Mutational analysis of a minibinder against a NUMOD4 motif-containing protein from Nocardiopsaceae

Target sequence: MSRPEVWKPVVGFPGYEVSDRGRVRSFKRDPEGELLKLHPGGRGYLQLVLRRDGRSHSRLVHRVVLEAFAGPCPPGQETRHLNGDRFDNRRANLAWGTPAENRADAIRHGTSPAARTRCPQGHPDGERKCRTCQRDRERSRHRLVDV

Starting binder sequence (70 residues): MNVDDIILEVRVNKDYSVGLLESGSTWFKDKDGEYETIERSEIYMLAELYGFDAEKVFKVMYEFEEELNQ

Co-folded model of the target and the binder:
Amino acid sequence: MSRPEVWKPVVGFPGYEVSDRGRVRSFKRDPEGELLKLHPGGRGYLQLVLRRDGRSHSRLVHRVVLEAFAGPCPPGQETRHLNGDRFDNRRANLAWGTPAENRADAIRHGTSPAARTRCPQGHPDGERKCRTCQRDRERSRHRLVDV
Amino acid sequence: MNVDDIILEVRVNKDYSVGLLESGSTWFKDKDGEYETIERSEIYMLAELYGFDAEKVFKVMYEFEEELNQ
């Protein structure tokens, strides 16, 4: 008998829930909850679009899971996939960690960024960026720091 | 990635930037103005490739995130 799936509200997005198995559901159209389709991004992490205040927001599934079940990301940290499988977003496989820890994990698991897959448009991973996936926008009004 | 979601930009030299999105995710902009979402740990590799100090970037990001937690 498998353990019951646990659902919690998606932090910051009323009308959505996320499970400890890495699934996301929406109650915006269906009072019983509609499972959302998750999509791999150009770096092989699952992502989805959530709506808030009439706007669409792209989110990484692993951050959504971990924020709901483990609380906010500590300053300077990011998500670790403990077994190295980027599609395995079960709560048990996720932890907050430092960039140094993730770098060490990637080396240990053989998942270093240099071996990353291409963007969804089929461009080689070694180019770092796909021009057809992004457009520059000039309307940023956020903090800018030179280092 | 939506550039309207940018909350922090760190210019690492004349051609390149990294920073934070309102979601907490990290991003990178190349010399052609193309944006992509990255893992924060990828900054180590980018710093080696493009000649900037990863630890200075991490310090700026950390201090900014500390301010947000107030």
């Amino acid at each position: 008998m498998s353990r019951p799936e646990v659902w919690k509200p998606v932090v910051g997005f009323p009308g959505y829930e996320v499970s400890d198995r890495g699934r996301v559901r929406s109650f915006k159209r269906d009072p019983e909850g509609e499972l959302l389709k998750l999509h791999p991004g150009g770096r092989g992490y699952l992502q989805l679009v959530l709506r808030r205040d009439g706007r669409s927001h792209s989110r990484l599934v692993h951050r959504v899971v971990l924020e709901a079940f483990a609380g906010p990301c500590p300053p300077g940290q990011e998500t670790r996939h403990l077994n190295g499988d980027r599609f395995d977003n079960r709560r048990a496989n996720l932890a907050w960690g430092t960039p140094a820890e993730n770098r060490a994990d990637a080396i240990r698991h053989g998942t270093s960024p240099a071996a990353r897959t291409r963007c969804p448009q089929g461009h080689p991973d070694g180019e770092r960026k796909c021009r057809t996936c992004q457009r520059d926008r000039e309307r940023s009004r956020h903090r800018l720091v030179d280092v | 990635m939506n550039v309207d979601d940018i909350i922090l930009e760190v210019r690492v030299n004349k051609d390149y930037s990294v920073g934070l999105l309102e979601s907490g995710s990290t991003w990178f902009k190349d010399k052609d103005g193309e944006y992509e979402t990255i893992e924060r740990s990828e900054i180590y590799m980018l710093a080696e490739l493009y000649g900037f100090d990863a630890e200075k970037v991490f310090k700026v990001m950390y201090e900014f995130e500390e301010e947000l937690n107030q």

In the starting complex, the binder's first strand paired with the target's C-terminal strand around R143 and V145. The binder's first helix and the loop before it lay against target Y45, E78, P99 and R103, its second helix reached target P75 and the C-terminal strand, and another loop met target R59 and R63. All structures and outcomes were computed predictions, untested by experiment. Each mutant was made from the running best, and all mutations were in the binder.

Binding of the target after L8->P was predicted to deteriorate sharply. L8 had rested against target R143 from within the paired first strand, and the mutant could not be placed reliably on the target. Proline lacks a backbone amide hydrogen and restricts the chain's geometry, so it probably distorted the strand needed for pairing.

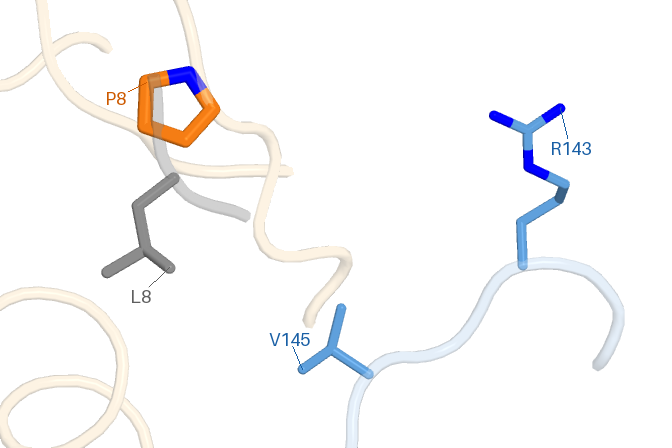
L8->P with target R143 and V145, showing the old side chain in gray, the new one in orange and target residues in blue. The close-ups each come from a single predicted structure, whose polar contacts are dashed; the text goes by what most predictions agree on, which may be fewer bonds.

With E67->H, predicted binding improved over the running best. E67, in the second helix, had formed a salt bridge with target R143, whereas H67 made no lasting contact. The binder shifted, bringing its S41 against target N102 while its E34 and T37 lost contact with target R131 and R43, respectively. These changes did not clearly explain the gain, but they suggested that the salt bridge was dispensable. The mutation was carried forward.

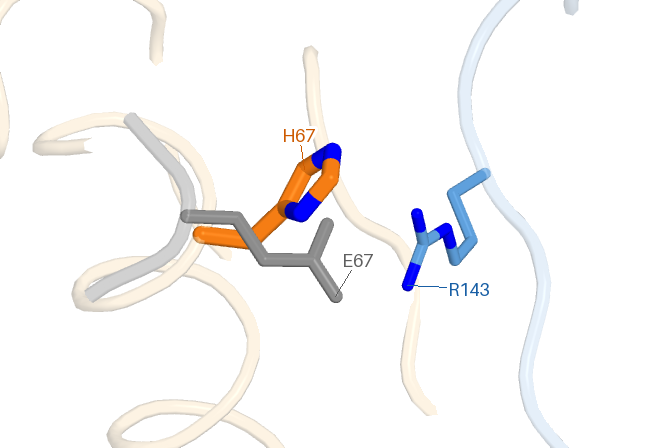
E67->H with target R143.

The E22->V + K29->F + L49->F mutant looked like a large step backward in the predictions, and no dependable complex emerged. The loop residue E22 had formed a salt bridge with target R59, which valine cannot make. K29 in the third strand and L49 in the first helix had no steady partners on the target. Either the lost charge pair or the added aromatic bulk could have been responsible.

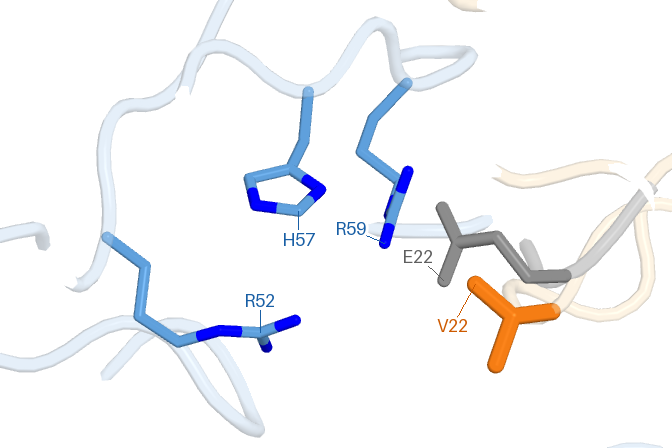
E22->V with target R52, H57 and R59.

The N2->Y + M45->Q + E65->N variant's predicted affinity sank far below that of the running best, and its position on the target was uncertain. N2, near the N terminus, had made no stable contact, but M45 in the first helix had touched target P113. E65 in the second helix had lain against target P75 and hydrogen-bonded to the backbone of target G76. The shorter asparagine may have failed to reach that backbone, although its effect was not isolated.

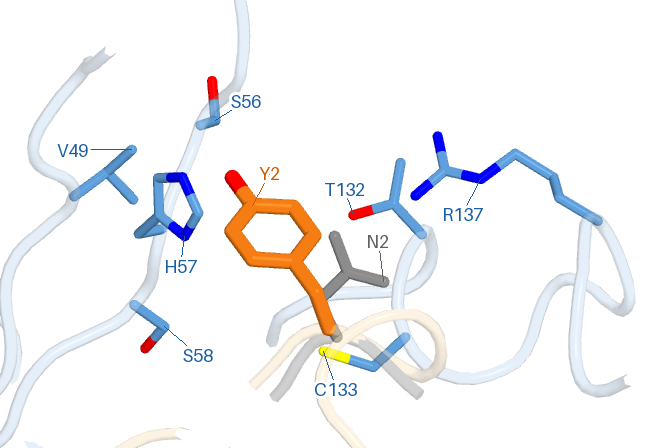
N2->Y with target residues including S56, H57 and S58.

Modelled binding after E22->Q + S23->P + V60->A deteriorated greatly, leaving no well-defined complex. Beside the E22 salt bridge, binder S23 had leaned on target R59 and formed a backbone hydrogen bond with target R63. V60 in the second helix had contacted target V145. The mutations removed a charge, stiffened the loop and shortened a hydrophobic side chain, any of which might have contributed.

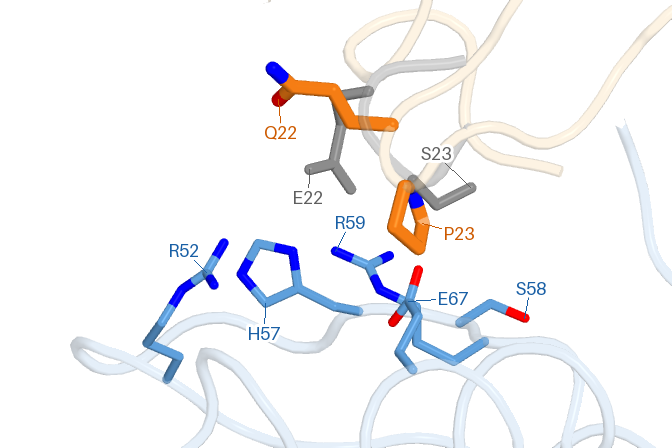
S23->P + E22->Q, overlaid on the earlier design's pose, with target R52, H57, S58, R59 and E67.

With R40->S, predicted binding fell steeply versus the running best. R40, at the start of the first helix, had stretched across target G76, E78 and P99 and made a backbone hydrogen bond with E78. The mutant had no reliable placement. Serine was probably too short to cover this surface, and it also gave up a positive charge beside the target glutamate.

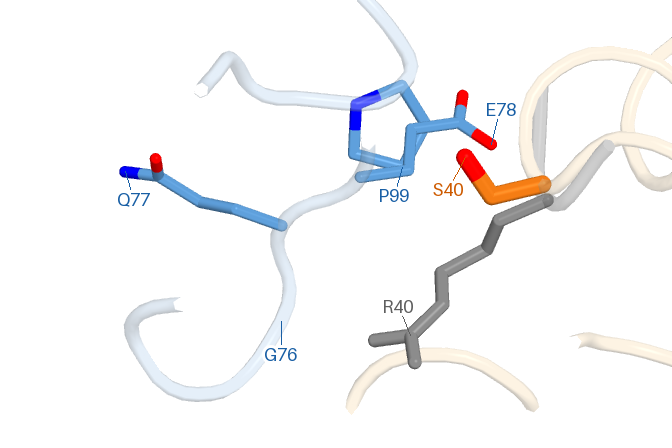
R40->S, overlaid on the earlier design's pose, with target G76, Q77, E78 and P99.

The Y44->V mutant was predicted to be a major setback. Y44 had projected from the first helix onto target P99, A100 and R103, and without it no convincing bound arrangement was found. A broad ring can cover both a proline and the aliphatic part of an arginine. Valine, small and branched next to the backbone, probably lacked that reach and suited the helix less well.

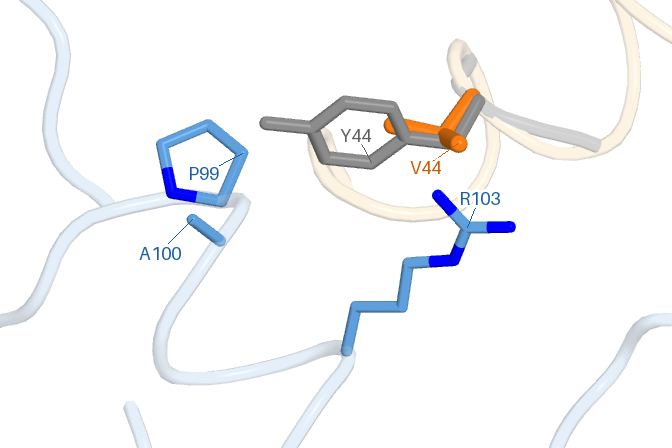
Y44->V, overlaid on the earlier design's pose, with target P99, A100 and R103.

The M1->D + R11->Y + V60->M variant's computed affinity dropped below that of the running best. R11 in the first strand had paired with the backbone of target V145 and V147, touched target L144 and formed a salt bridge with target D146. Neither Y11 nor M60 held a contact. The binder moved so that D1, previously an unengaged methionine, and V3 paired with target S56, while binder I6, I7 and L8 left target H142 and R143. The new pairing appeared to be a poor substitute for the original.

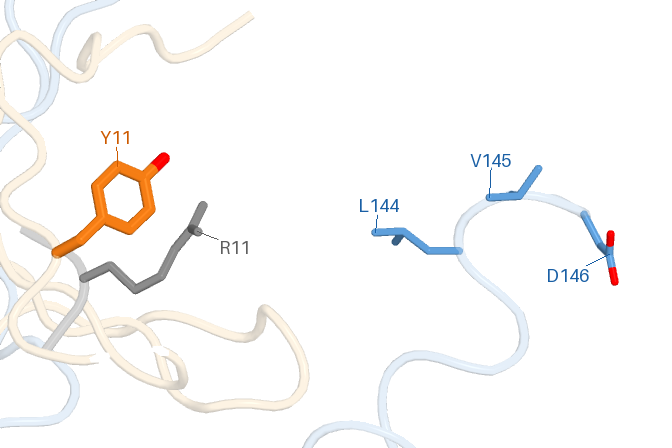
R11->Y with target L144, V145 and D146.

Binding after E22->Q + R40->E + E65->K was predicted to worsen severely, and the binder's placement became unreliable. Q22 removed the charge that had paired with target R59, E40 put an acid where arginine had met target E78, and K65 replaced the hydrogen-bond acceptor facing target G76. Mismatched charge was a plausible cause, but no single mutation could be blamed.

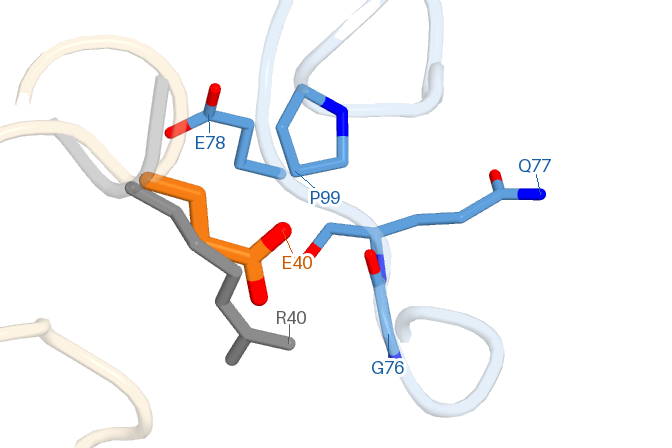
R40->E, overlaid on the earlier design's pose, with target G76, Q77, E78 and P99.

With F58->I, modelled binding deteriorated markedly versus the running best, and no trustworthy complex was obtained. F58 in the second helix had joined binder R40, S41 and Y44 around target P99. Isoleucine is also hydrophobic, so the size or flat shape of the ring probably mattered, either against the proline or within the binder's own fold.

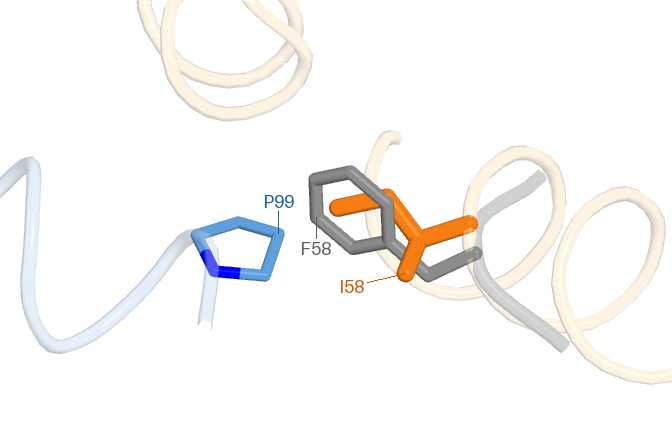
F58->I with target P99.

The Y35->P mutant looked like a step backward in predicted binding. Y35 in the fourth strand had only grazed target C133. P35 made no steady contact, and binder S41 lost its contact with target N102. With so little interface removed, disturbance of the strand by proline seemed the likelier explanation.

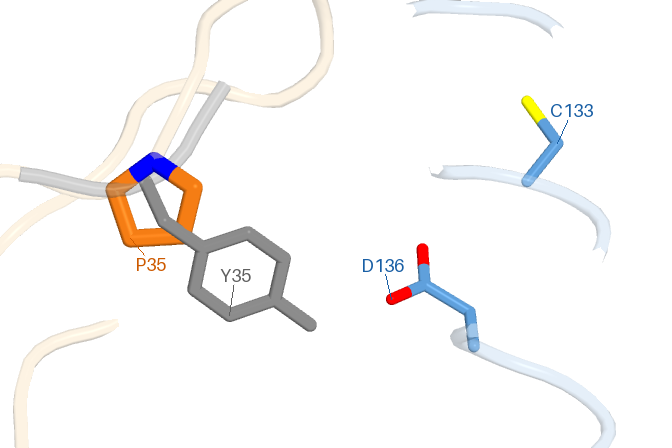
Y35->P with target C133 and D136.

The S23->R variant's expected affinity fell far below that of the running best. Serine had fitted against target R59 and R63, whereas the mutant could not be positioned with confidence. A long, positively charged side chain beside these arginines probably brought both crowding and repulsion.

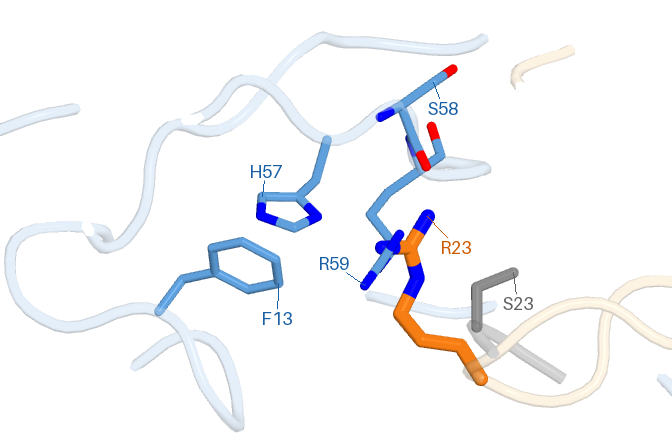
S23->R, overlaid on the earlier design's pose, with target F13, H57, S58 and R59.

Predicted binding after D4->E + Y50->E + E66->I deteriorated. D4, in the N-terminal loop, had brushed target R141, but E4 had no stable partner, and position 50 in the first helix had none before or after. E66 in the second helix had rested on target P75, while I66 only skimmed target P120 in a different binding arrangement. That rearrangement could not be traced to an individual mutation.

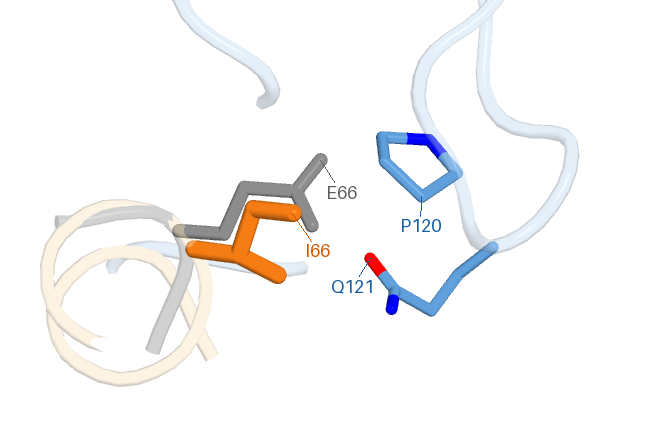
E66->I, with the old binder overlaid on the new pose, beside target P120 and Q121.

With E39->M + V60->L + H67->D, predicted binding improved greatly over the running best, and the binder shifted. E39, in the loop before the first helix, had touched target Y45 but sat close to the like charge of target E78. M39 instead nestled against target Y45, H62, E78 and T79, probably relieving repulsion while filling the site better. L60 kept valine's contact with target V145 and extended to target V147. D67 restored the salt bridge to target R143 that histidine had lacked. Their separate contributions were unknown, and all three mutations were carried forward.

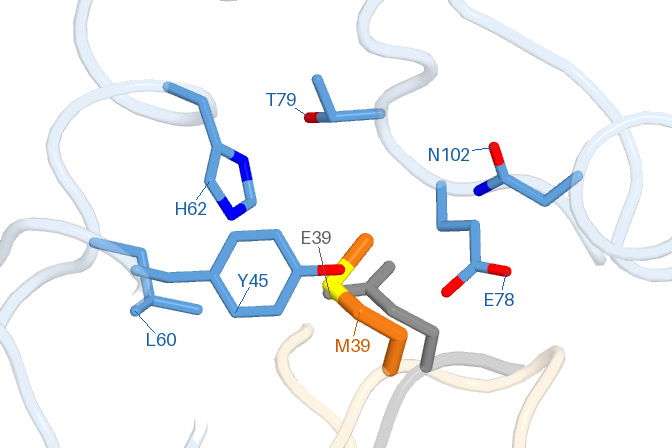
E39->M with target Y45, L60, H62, E78, T79 and N102.

The F64->Y mutant looked about even with the running best in the predictions and was not kept. Although the binder shifted, either ring lay against target R143 from the second helix. The added hydroxyl apparently neither helped nor hindered that packing.

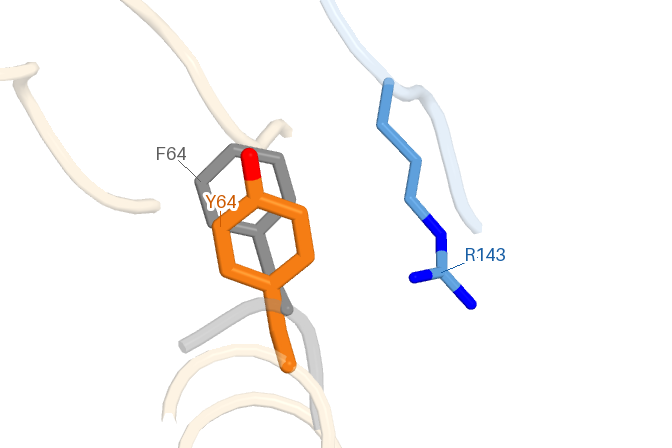
F64->Y with target R143.

The D4->I + Y44->I + L49->K variant's predicted affinity sank below that of the running best. I44 still met target P99 and R103 but lost target A100, and K49 gave up leucine's faint contact with target G122 and P124. In the shifted complex, previously unengaged binder position 4 grazed target R55 and S140, and binder I38 reached target R43. Reduced coverage at position 44 would agree with the Y44->V result, though the other mutations may have contributed.

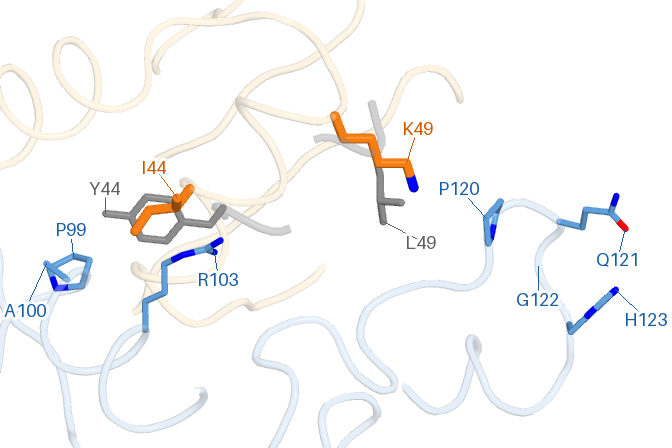
Y44->I + L49->K with target residues including P99, A100, R103 and G122.

Computed binding after Y16->F remained comparable, and the running best was retained. The binder shifted, but neither residue at this second-strand position engaged the target steadily, so the hydroxyl probably mattered little to the interface.

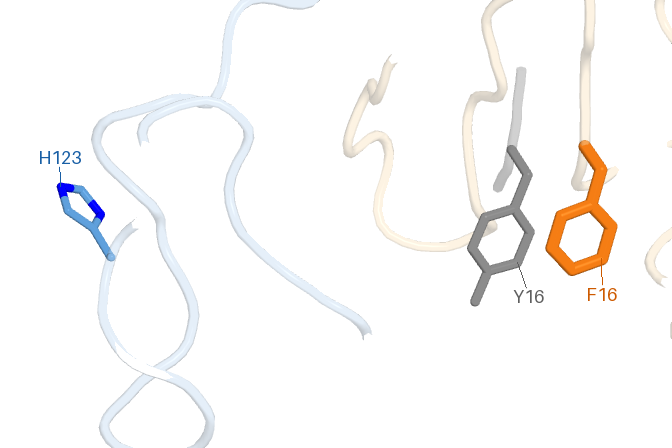
Y16->F with target H123.

The best design overall differed from the start by E39->M + V60->L + E67->D. It was predicted to bind far better than the starting binder, with a confidently modelled interface.

Final binder sequence: MNVDDIILEVRVNKDYSVGLLESGSTWFKDKDGEYETIMRSEIYMLAELYGFDAEKVFKLMYEFEEDLNQ

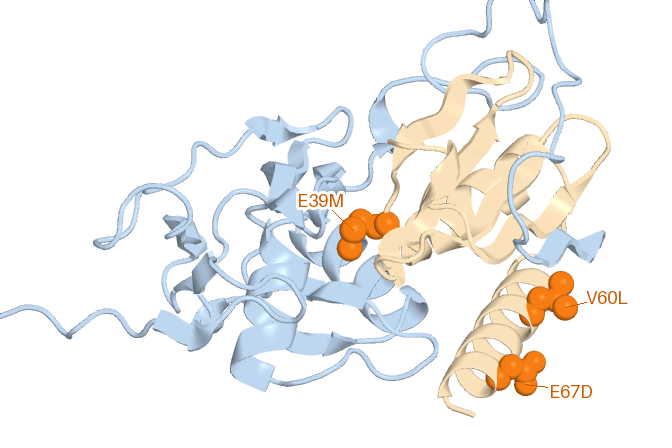
The whole final complex, with the target in pale blue, the binder in pale orange and side chains that differ from the start as orange spheres.

Taken together, the predictions favored a binder with an unbroken first strand, in which I7, E9 and R11 paired with the backbone of target R143, V145 and V147. Around target P99, they favored a long arginine at binder position 40 and aromatic rings at 44 and 58, each supported by a single mutation. Near target R59, they favored a small residue at 23 and, less certainly, an acid at 22. Methionine at 39 near target Y45 and E78, leucine at 60 against the target's C-terminal valines, and aspartate at 67 were favored as a set, although a salt bridge from 67 did not appear essential. Phenylalanine and tyrosine served about equally at 64. The predictions argued against proline in the binder's strands, smaller side chains at 40, 44 or 58, and a bulky positive residue at 23, and more tentatively against acids facing target E78.